# Designing a nanobody against a MORN repeat-containing protein

Target, a MORN repeat-containing protein from Marseilleviridae: MERFLAYQERVSVSCVFPETEEREEFEVGAQHTIYRRENFVKGTQTRQGKSLVRTTTIKWQLGEWGMTSKNFVVEQRGTYDNNELSGYFVSETFSEILGKRTRICWNEWLYLGGERIKKY

Starting nanobody, numbered sequentially like the target: QVQLQESGGGLVQAGGSLRLSCAASGNIFRTNVMGWYRQAPGKEREFVAGISQGGDTDYADSVKGRFTISRDNAKNTVYLQMNSLKPEDTAVYYCAVFIIDPRYGSIIESYWGQGTQVTVSS

Computed backbone of the complex, before any changes:
Amino acid sequence: MERFLAYQERVSVSCVFPETEEREEFEVGAQHTIYRRENFVKGTQTRQGKSLVRTTTIKWQLGEWGMTSKNFVVEQRGTYDNNELSGYFVSETFSEILGKRTRICWNEWLYLGGERIKKY
Amino acid sequence: QVQLQESGGGLVQAGGSLRLSCAASGNIFRTNVMGWYRQAPGKEREFVAGISQGGDTDYADSVKGRFTISRDNAKNTVYLQMNSLKPEDTAVYYCAVFIIDPRYGSIIESYWGQGTQVTVSS
Repeated sequence: MERFLAYQERVSVSCVFPETEEREEFEVGAQHTIYRRENFVKGTQTRQGKSLVRTTTIKWQLGEWGMTSKNFVVEQRGTYDNNELSGYFVSETFSEILGKRTRICWNEWLYLGGERIKKY
Repeated sequence: QVQLQESGGGLVQAGGSLRLSCAASGNIFRTNVMGWYRQAPGKEREFVAGISQGGDTDYADSVKGRFTISRDNAKNTVYLQMNSLKPEDTAVYYCAVFIIDPRYGSIIESYWGQGTQVTVSS
């Protein structure tokens, strides 16, 4: 009984996840943007938890009533464990005109320890 | 409102240089990209060069190595140094400022200059 209870207590403690915080970052280039919304262990640069990266390639079109954009958008979503991808990873690609998106492709993989181990 | 004032166009011999300038007035504290576009007679307006607030640049393939874009954020002014000019560079050159929503890469507002003629004689 005593050994069993000590074992369960150790297992319970080992399942504690670190405290994390969500950070937003963006980069604006001459004809592109990169938006990141990612979770990090508080006080560190270690990725832990959900990640969204949106990369937009912008082609500006001059219309009668001003400038519009034709965008090529790649959205990538996954989960990190100690800076390594772990679990499902999705990459979606869209074309976008005047806010209306059309999906071009969708890809899903399974990662373990930062390695791609299965494609769905 | 943002107003754009262009300068530096003109007539130049092939192999020569010109420097275009474009000053933006008004409130551009928001995330933006400045750039240059050109339109030759009978052609669609095409991208020449662009520069972000952070100094990231991009160029059309036809001008790489010959043109240099730069910007002075304190003066809200963009420059285009055009070297080794060719007759094919003859066009009206337009300055542009795009206000960007960085989360989506969408244009919130766009501003264009009136254009300045660049003519390269053979």

All structures and binding outcomes here are computed predictions, not laboratory measurements.

## P102Q

With P102Q, predicted binding deteriorates relative to the starting design. In the binder's CDR3, Pro102 rests against the target's Phe26, whereas the glutamine variant cannot be placed reliably. Proline offers a nonpolar ring and restrains the backbone, and a flexible, polar glutamine probably replaces neither function.

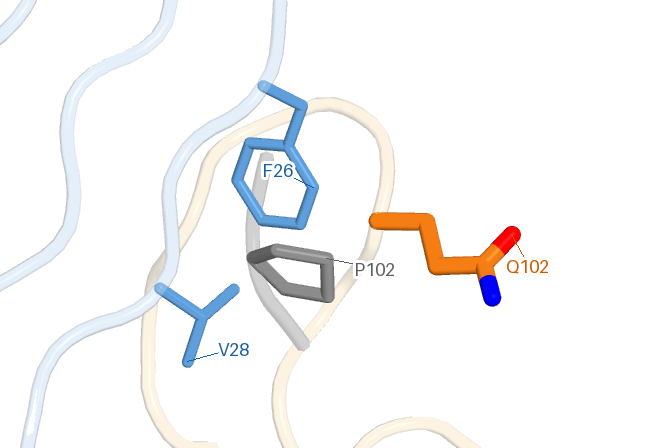
P102Q near the target's Phe26 and Val28, with the old side chain gray, the new one orange and target residues blue. Dashes in these pictures mark polar contacts in a single prediction; the text counts only contacts that most of the models share.

## G105A and I107S

This variant's modelled grip on the target loosens sharply. In CDR3, Gly105 grazes the target's Thr33, Thr56, Ile58 and Asn71, while Ile107 lies against its Trp60 and Ser69. After the mutations, the binding mode is uncertain. Crowding at 105 or lost hydrophobic surface at 107 could be responsible.

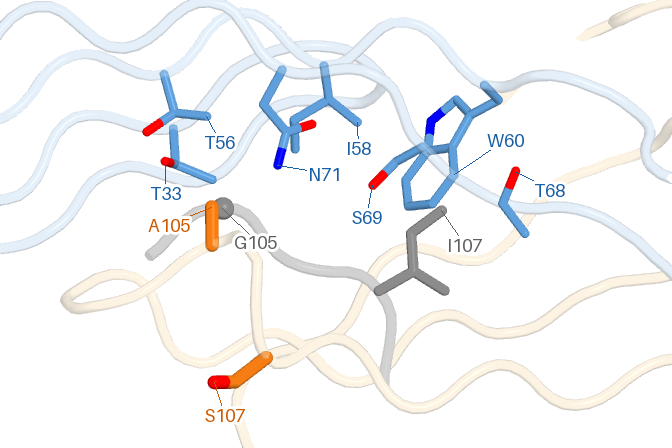
G105A and I107S with the target's Thr33, Thr56, Ile58, Trp60, Thr68, Ser69 and Asn71.

## G105V

According to the model, G105V likely diminishes binding greatly. No dependable arrangement of the complex emerges. Since even the binder's glycine brushes the target's strands here, a branched valine probably lacks room, or cannot adopt the same backbone shape.

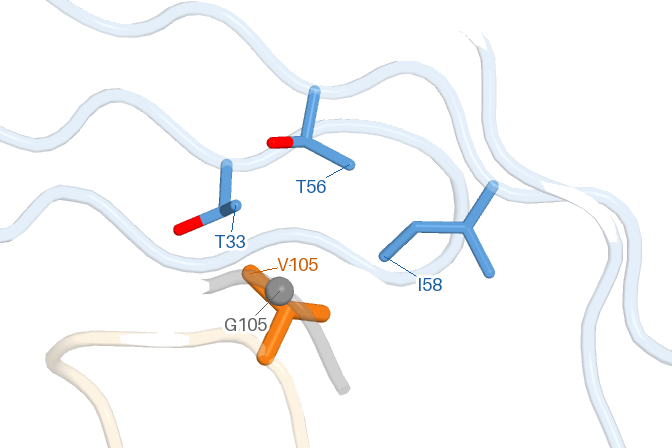
G105V beside the target's Thr33, Thr56 and Ile58.

## V33K

Placed in the starting design, V33K seems highly unfavorable to predicted binding. Val33 of CDR1 touches Ala30 in a target loop, and with lysine the model finds no convincing docking. A long, charged side chain plausibly suits this small nonpolar contact poorly.

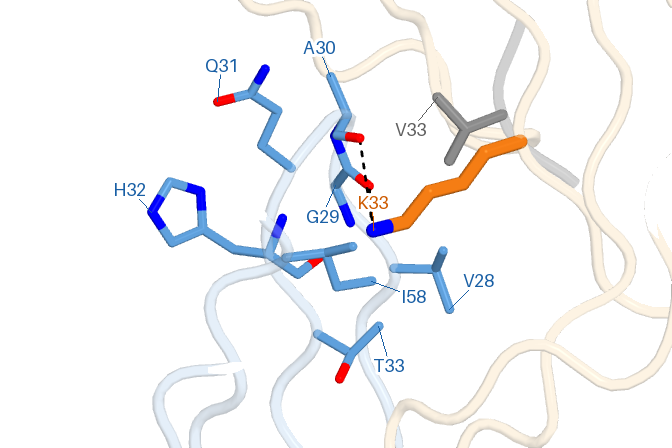
V33K with the target's Val28 through Thr33 and Ile58.

## F98L

With F98L, predicted binding improves. Phe98 in CDR3 contacts the target's Trp60 and Met67, while leucine keeps only Trp60. The contacts alone do not explain the gain, though a smaller hydrophobic side chain may settle more easily against the tryptophan. F98L is carried forward.

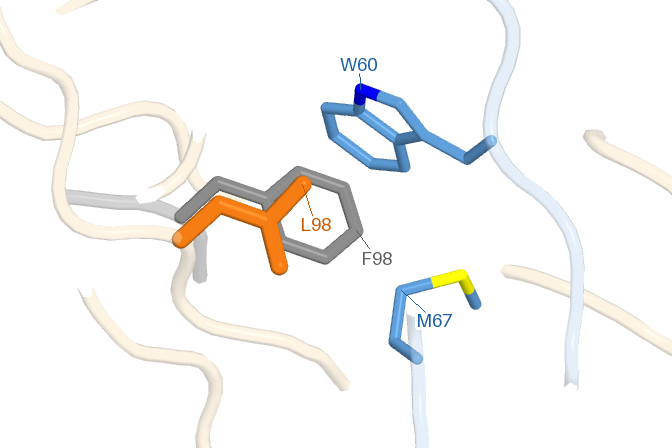
F98L next to the target's Trp60 and Met67.

## D56Y

The D56Y variant's computed grip is much looser than that of the best design so far. Asp56 in CDR2 sits against the target's Gly29 and hydrogen-bonds to its Ala30 backbone, but tyrosine makes no lasting contact. The binder also loses the salt bridge from its Arg103 to Glu24 and the backbone hydrogen bond from its Tyr104 to Thr56. A bulky ring at this loop may unsettle the wider interface.

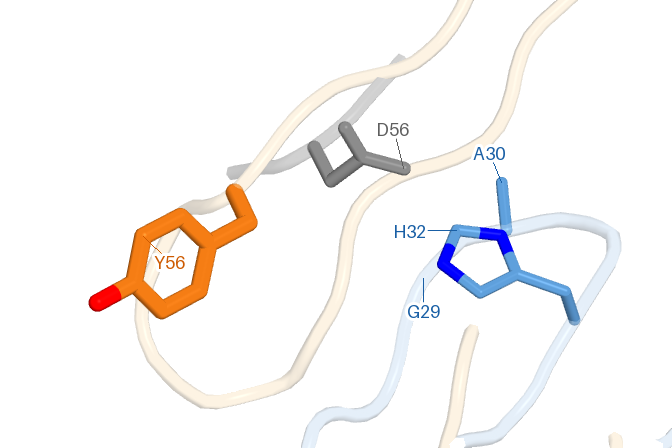
D56Y near the target's Gly29, Ala30 and His32.

## D56S and I107L

The model suggests that D56S and I107L together enhance binding. The binder's Ser56 gives up the aspartate's hydrogen bond and only skims the target loop. Its Leu107 keeps Trp60 and adds Met67, while its Leu98 now reaches Met67 and its framework Trp112 reaches Leu62. Fuller coverage of this hydrophobic patch may explain the gain, although neither mutation is tested alone. Both are carried forward.

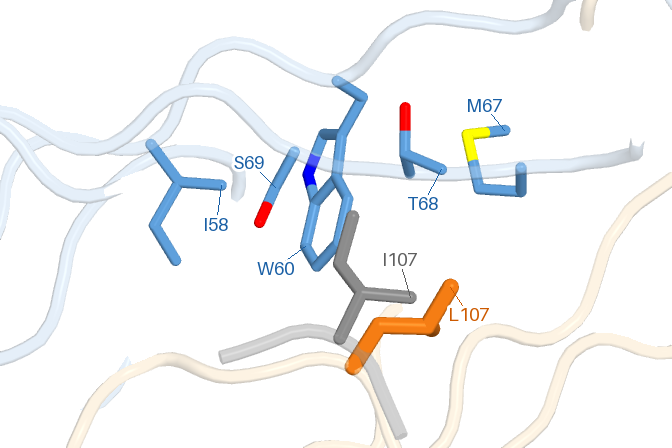
I107L with the target's Ile58, Trp60, Met67, Thr68 and Ser69.

## R103L

In the best design so far, R103L appears strongly unfavorable to modelled binding. Leucine preserves this CDR3 position's contacts with the target's Phe26 and Tyr35 and its backbone hydrogen bond to Arg54, but cannot form the salt bridge to Glu24. Elsewhere, the binder gains a contact with Ala30, while its Ser52, Leu98 and Trp112 lose Gly29, Met67 and Leu62, respectively. Arginine's charge and reach may both help seat the binder.

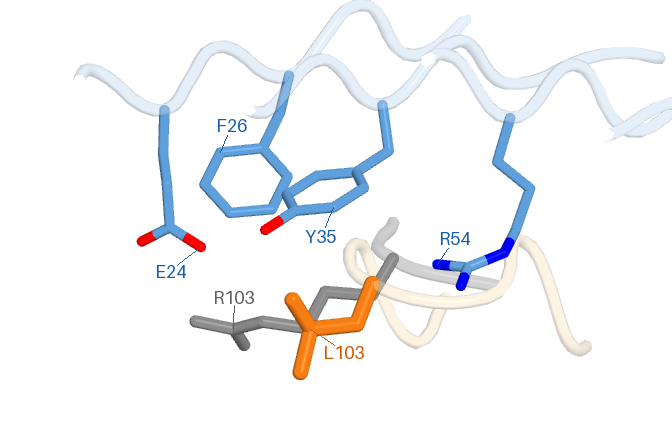
R103L among the target's Glu24, Phe26, Tyr35 and Arg54.

## S52M

With S52M, predicted binding deteriorates severely. Methionine at this CDR2 position still touches the target's Val28 and Gly29, but lacks the hydroxyl with which serine can hydrogen-bond to the Val28 backbone. New framework contacts with Trp60 and Ala30 accompany lost ones with Met67 and Leu62. A small polar residue probably fits this backbone best.

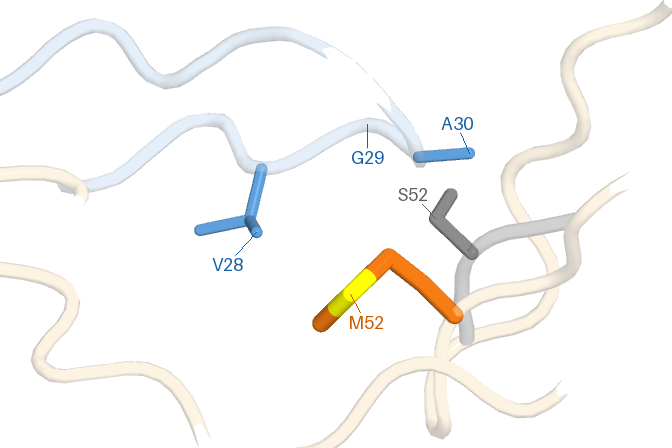
S52M beside the target's Val28, Gly29 and Ala30.

## P102I

The P102I variant's modelled hold weakens greatly. Isoleucine retains the contact with the target's Phe26, and the binder's Tyr37 gains Trp60. However, the binder's Thr31, Leu98 and Arg103 part from Val28, Met67 and Phe26, respectively. Since both polar and nonpolar replacements fare worse, proline probably matters for shaping CDR3.

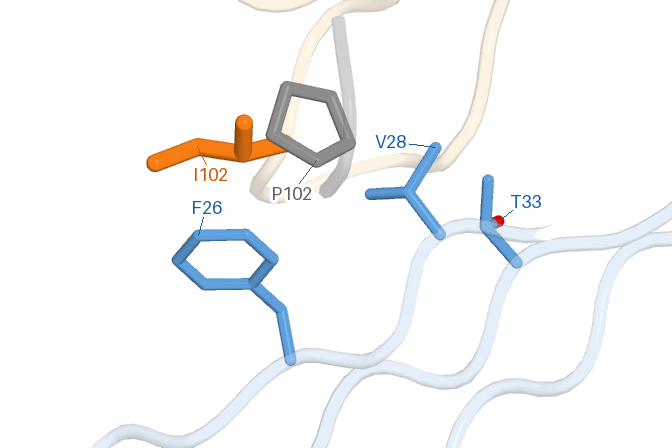
P102I with the target's Phe26, Val28 and Thr33.

## Y104R and G105A

By the model's account, Y104R with G105A likely reduces binding substantially. The binder's Tyr104 lies along the target's Arg54 and makes a backbone hydrogen bond to Thr56; arginine loses both and merely grazes Glu96. The binder's Ala105 presses against Thr33, Thr56 and Ile58, without glycine's backbone hydrogen bond to Asn71, and its Leu98 leaves Met67. Either mutation could be responsible, though the result fits the idea that position 105 has little room.

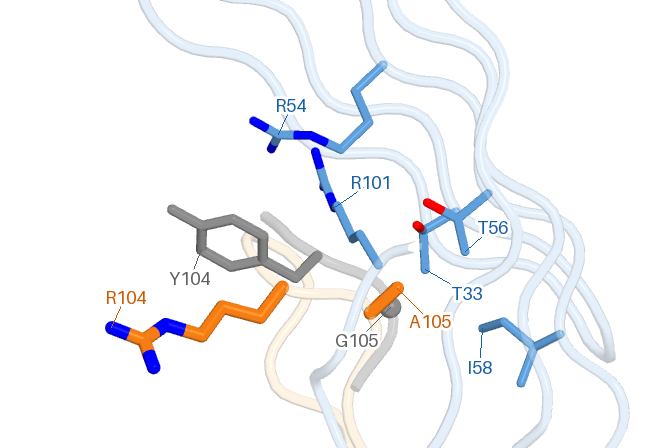
Y104R and G105A with the target's Thr33, Arg54, Thr56, Ile58 and Arg101.

## T31M and S52E

Added to the best design so far, T31M and S52E seem very unfavorable to predicted binding. Met31 in CDR1 touches the target's Val28, as threonine does. The binder's Glu52 also touches Val28, but loses the hydrogen bond and the Gly29 contact, and contacts elsewhere with Phe26, Leu62 and Met67 drop away. The lost hydrogen bond echoes S52M, but T31M may also contribute.

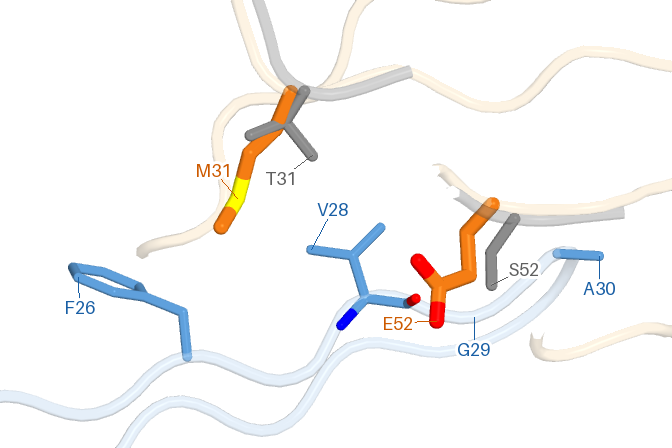
T31M and S52E near the target's Phe26, Val28, Gly29 and Ala30.

## T31R

With T31R, predicted binding declines. Arginine keeps the target's Val28 and adds Phe26, and the binder's Ile100 also reaches Val28. Yet the binder's Leu98 loses Met67, and its Tyr104 loses the hydrogen bond to Thr56. The longer side chain may gain local contact at the expense of CDR3's fit.

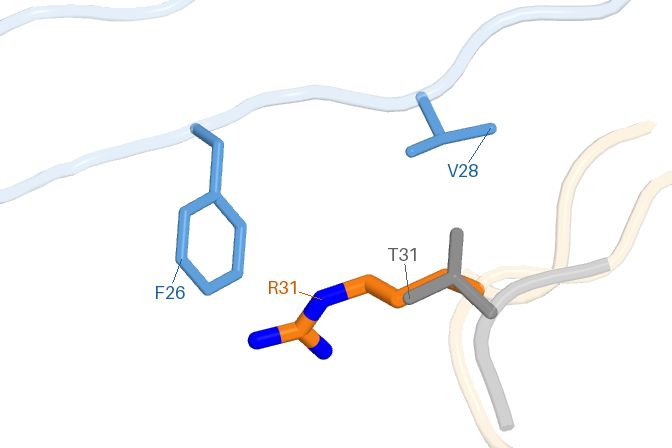
T31R against the target's Phe26 and Val28.

## S56D and Y104E

This variant's computed grip neither tightens nor loosens appreciably. The binder's Asp56 restores the contact with Gly29 and the hydrogen bond to the Ala30 backbone. Its Glu104 gives up tyrosine's interactions with Arg54 and Thr56 and sits near the target's similarly charged Glu96. A gain and a loss may cancel, or both effects may be small. Neither mutation is kept.

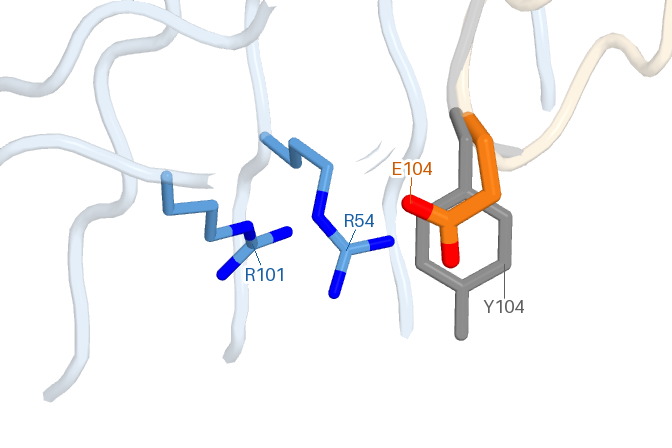
Y104E near the target's Arg54 and Arg101.

## G50L

From what the model says, G50L likely enhances binding. Gly50 in CDR2 makes only glancing contact with the target's Ala30, whereas leucine reaches Trp60. It probably fills spare space and buries more of the tryptophan's ring. G50L is carried forward.

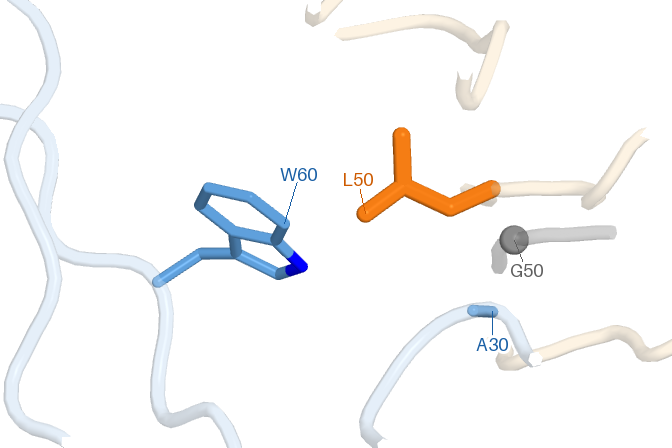
G50L with the target's Ala30 and Trp60.

## R103W and L107V

In the best design so far, R103W with L107V appears highly detrimental to predicted binding. The binder's Arg103 contacts Phe26, Tyr35 and Arg54, though it no longer shows the Glu24 salt bridge, and its Leu107 covers Trp60 and Met67. The variant has no trustworthy placement. Tryptophan may be too bulky or valine too short, and their effects cannot be separated.

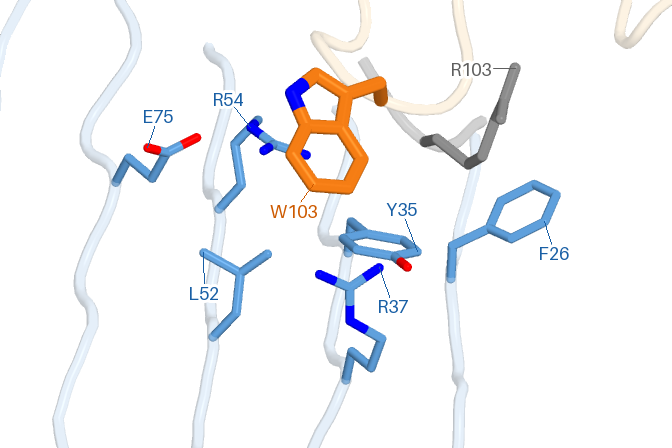
R103W with the target's Phe26, Tyr35, Arg37, Leu52, Arg54 and Glu75.

## The final design

The best design overall carries G50L, D56S, F98L and I107L. It is predicted to bind far better than the start, with a confidently modelled interface.

Final sequence: QVQLQESGGGLVQAGGSLRLSCAASGNIFRTNVMGWYRQAPGKEREFVALISQGGSTDYADSVKGRFTISRDNAKNTVYLQMNSLKPEDTAVYYCAVLIIDPRYGSLIESYWGQGTQVTVSS

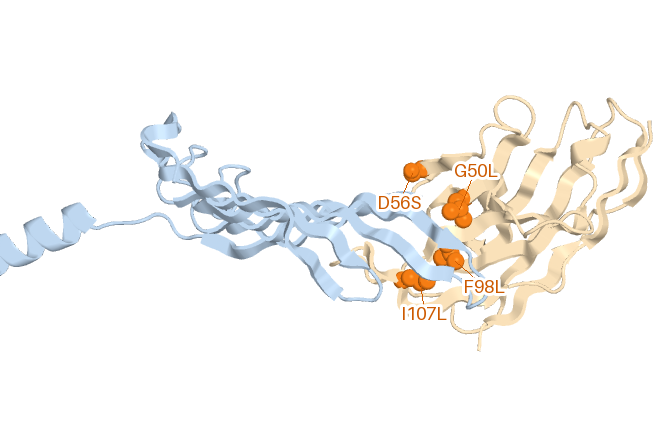
The final complex, with the target pale blue, the binder pale orange and side chains that differ from the start as orange spheres.

## What this target wants from a binder

The predictions favor hydrophobic coverage of the target's Trp60, Leu62 and Met67. Leucines at binder positions 50, 98 and 107 surround Trp60 together with Ile100, while framework Tyr37, Arg45 and Trp112 cover Leu62.

Along the target's Val28 to Gln31, they favor compact side chains. The binder's Thr31 and Val33 supply close contact, and in the final model its Ser52, Ser56 and Asp58 hydrogen-bond to Val28, Ala30 and Gln31, respectively. Aspartate also appears acceptable at 56.

In CDR3, they favor keeping Pro102 and Arg103 against the target's Phe26, and Gly105 close to its strands. Binder residues 103 to 105 make backbone hydrogen bonds to Arg54, Thr56 and Asn71, although the need for tyrosine at 104 remains unsettled.

The predictions argue against long or bulky side chains at binder positions 31, 33, 52 and 56, against replacing Pro102, Arg103 or Gly105, and against gaining a local contact at the cost of the rest of the interface.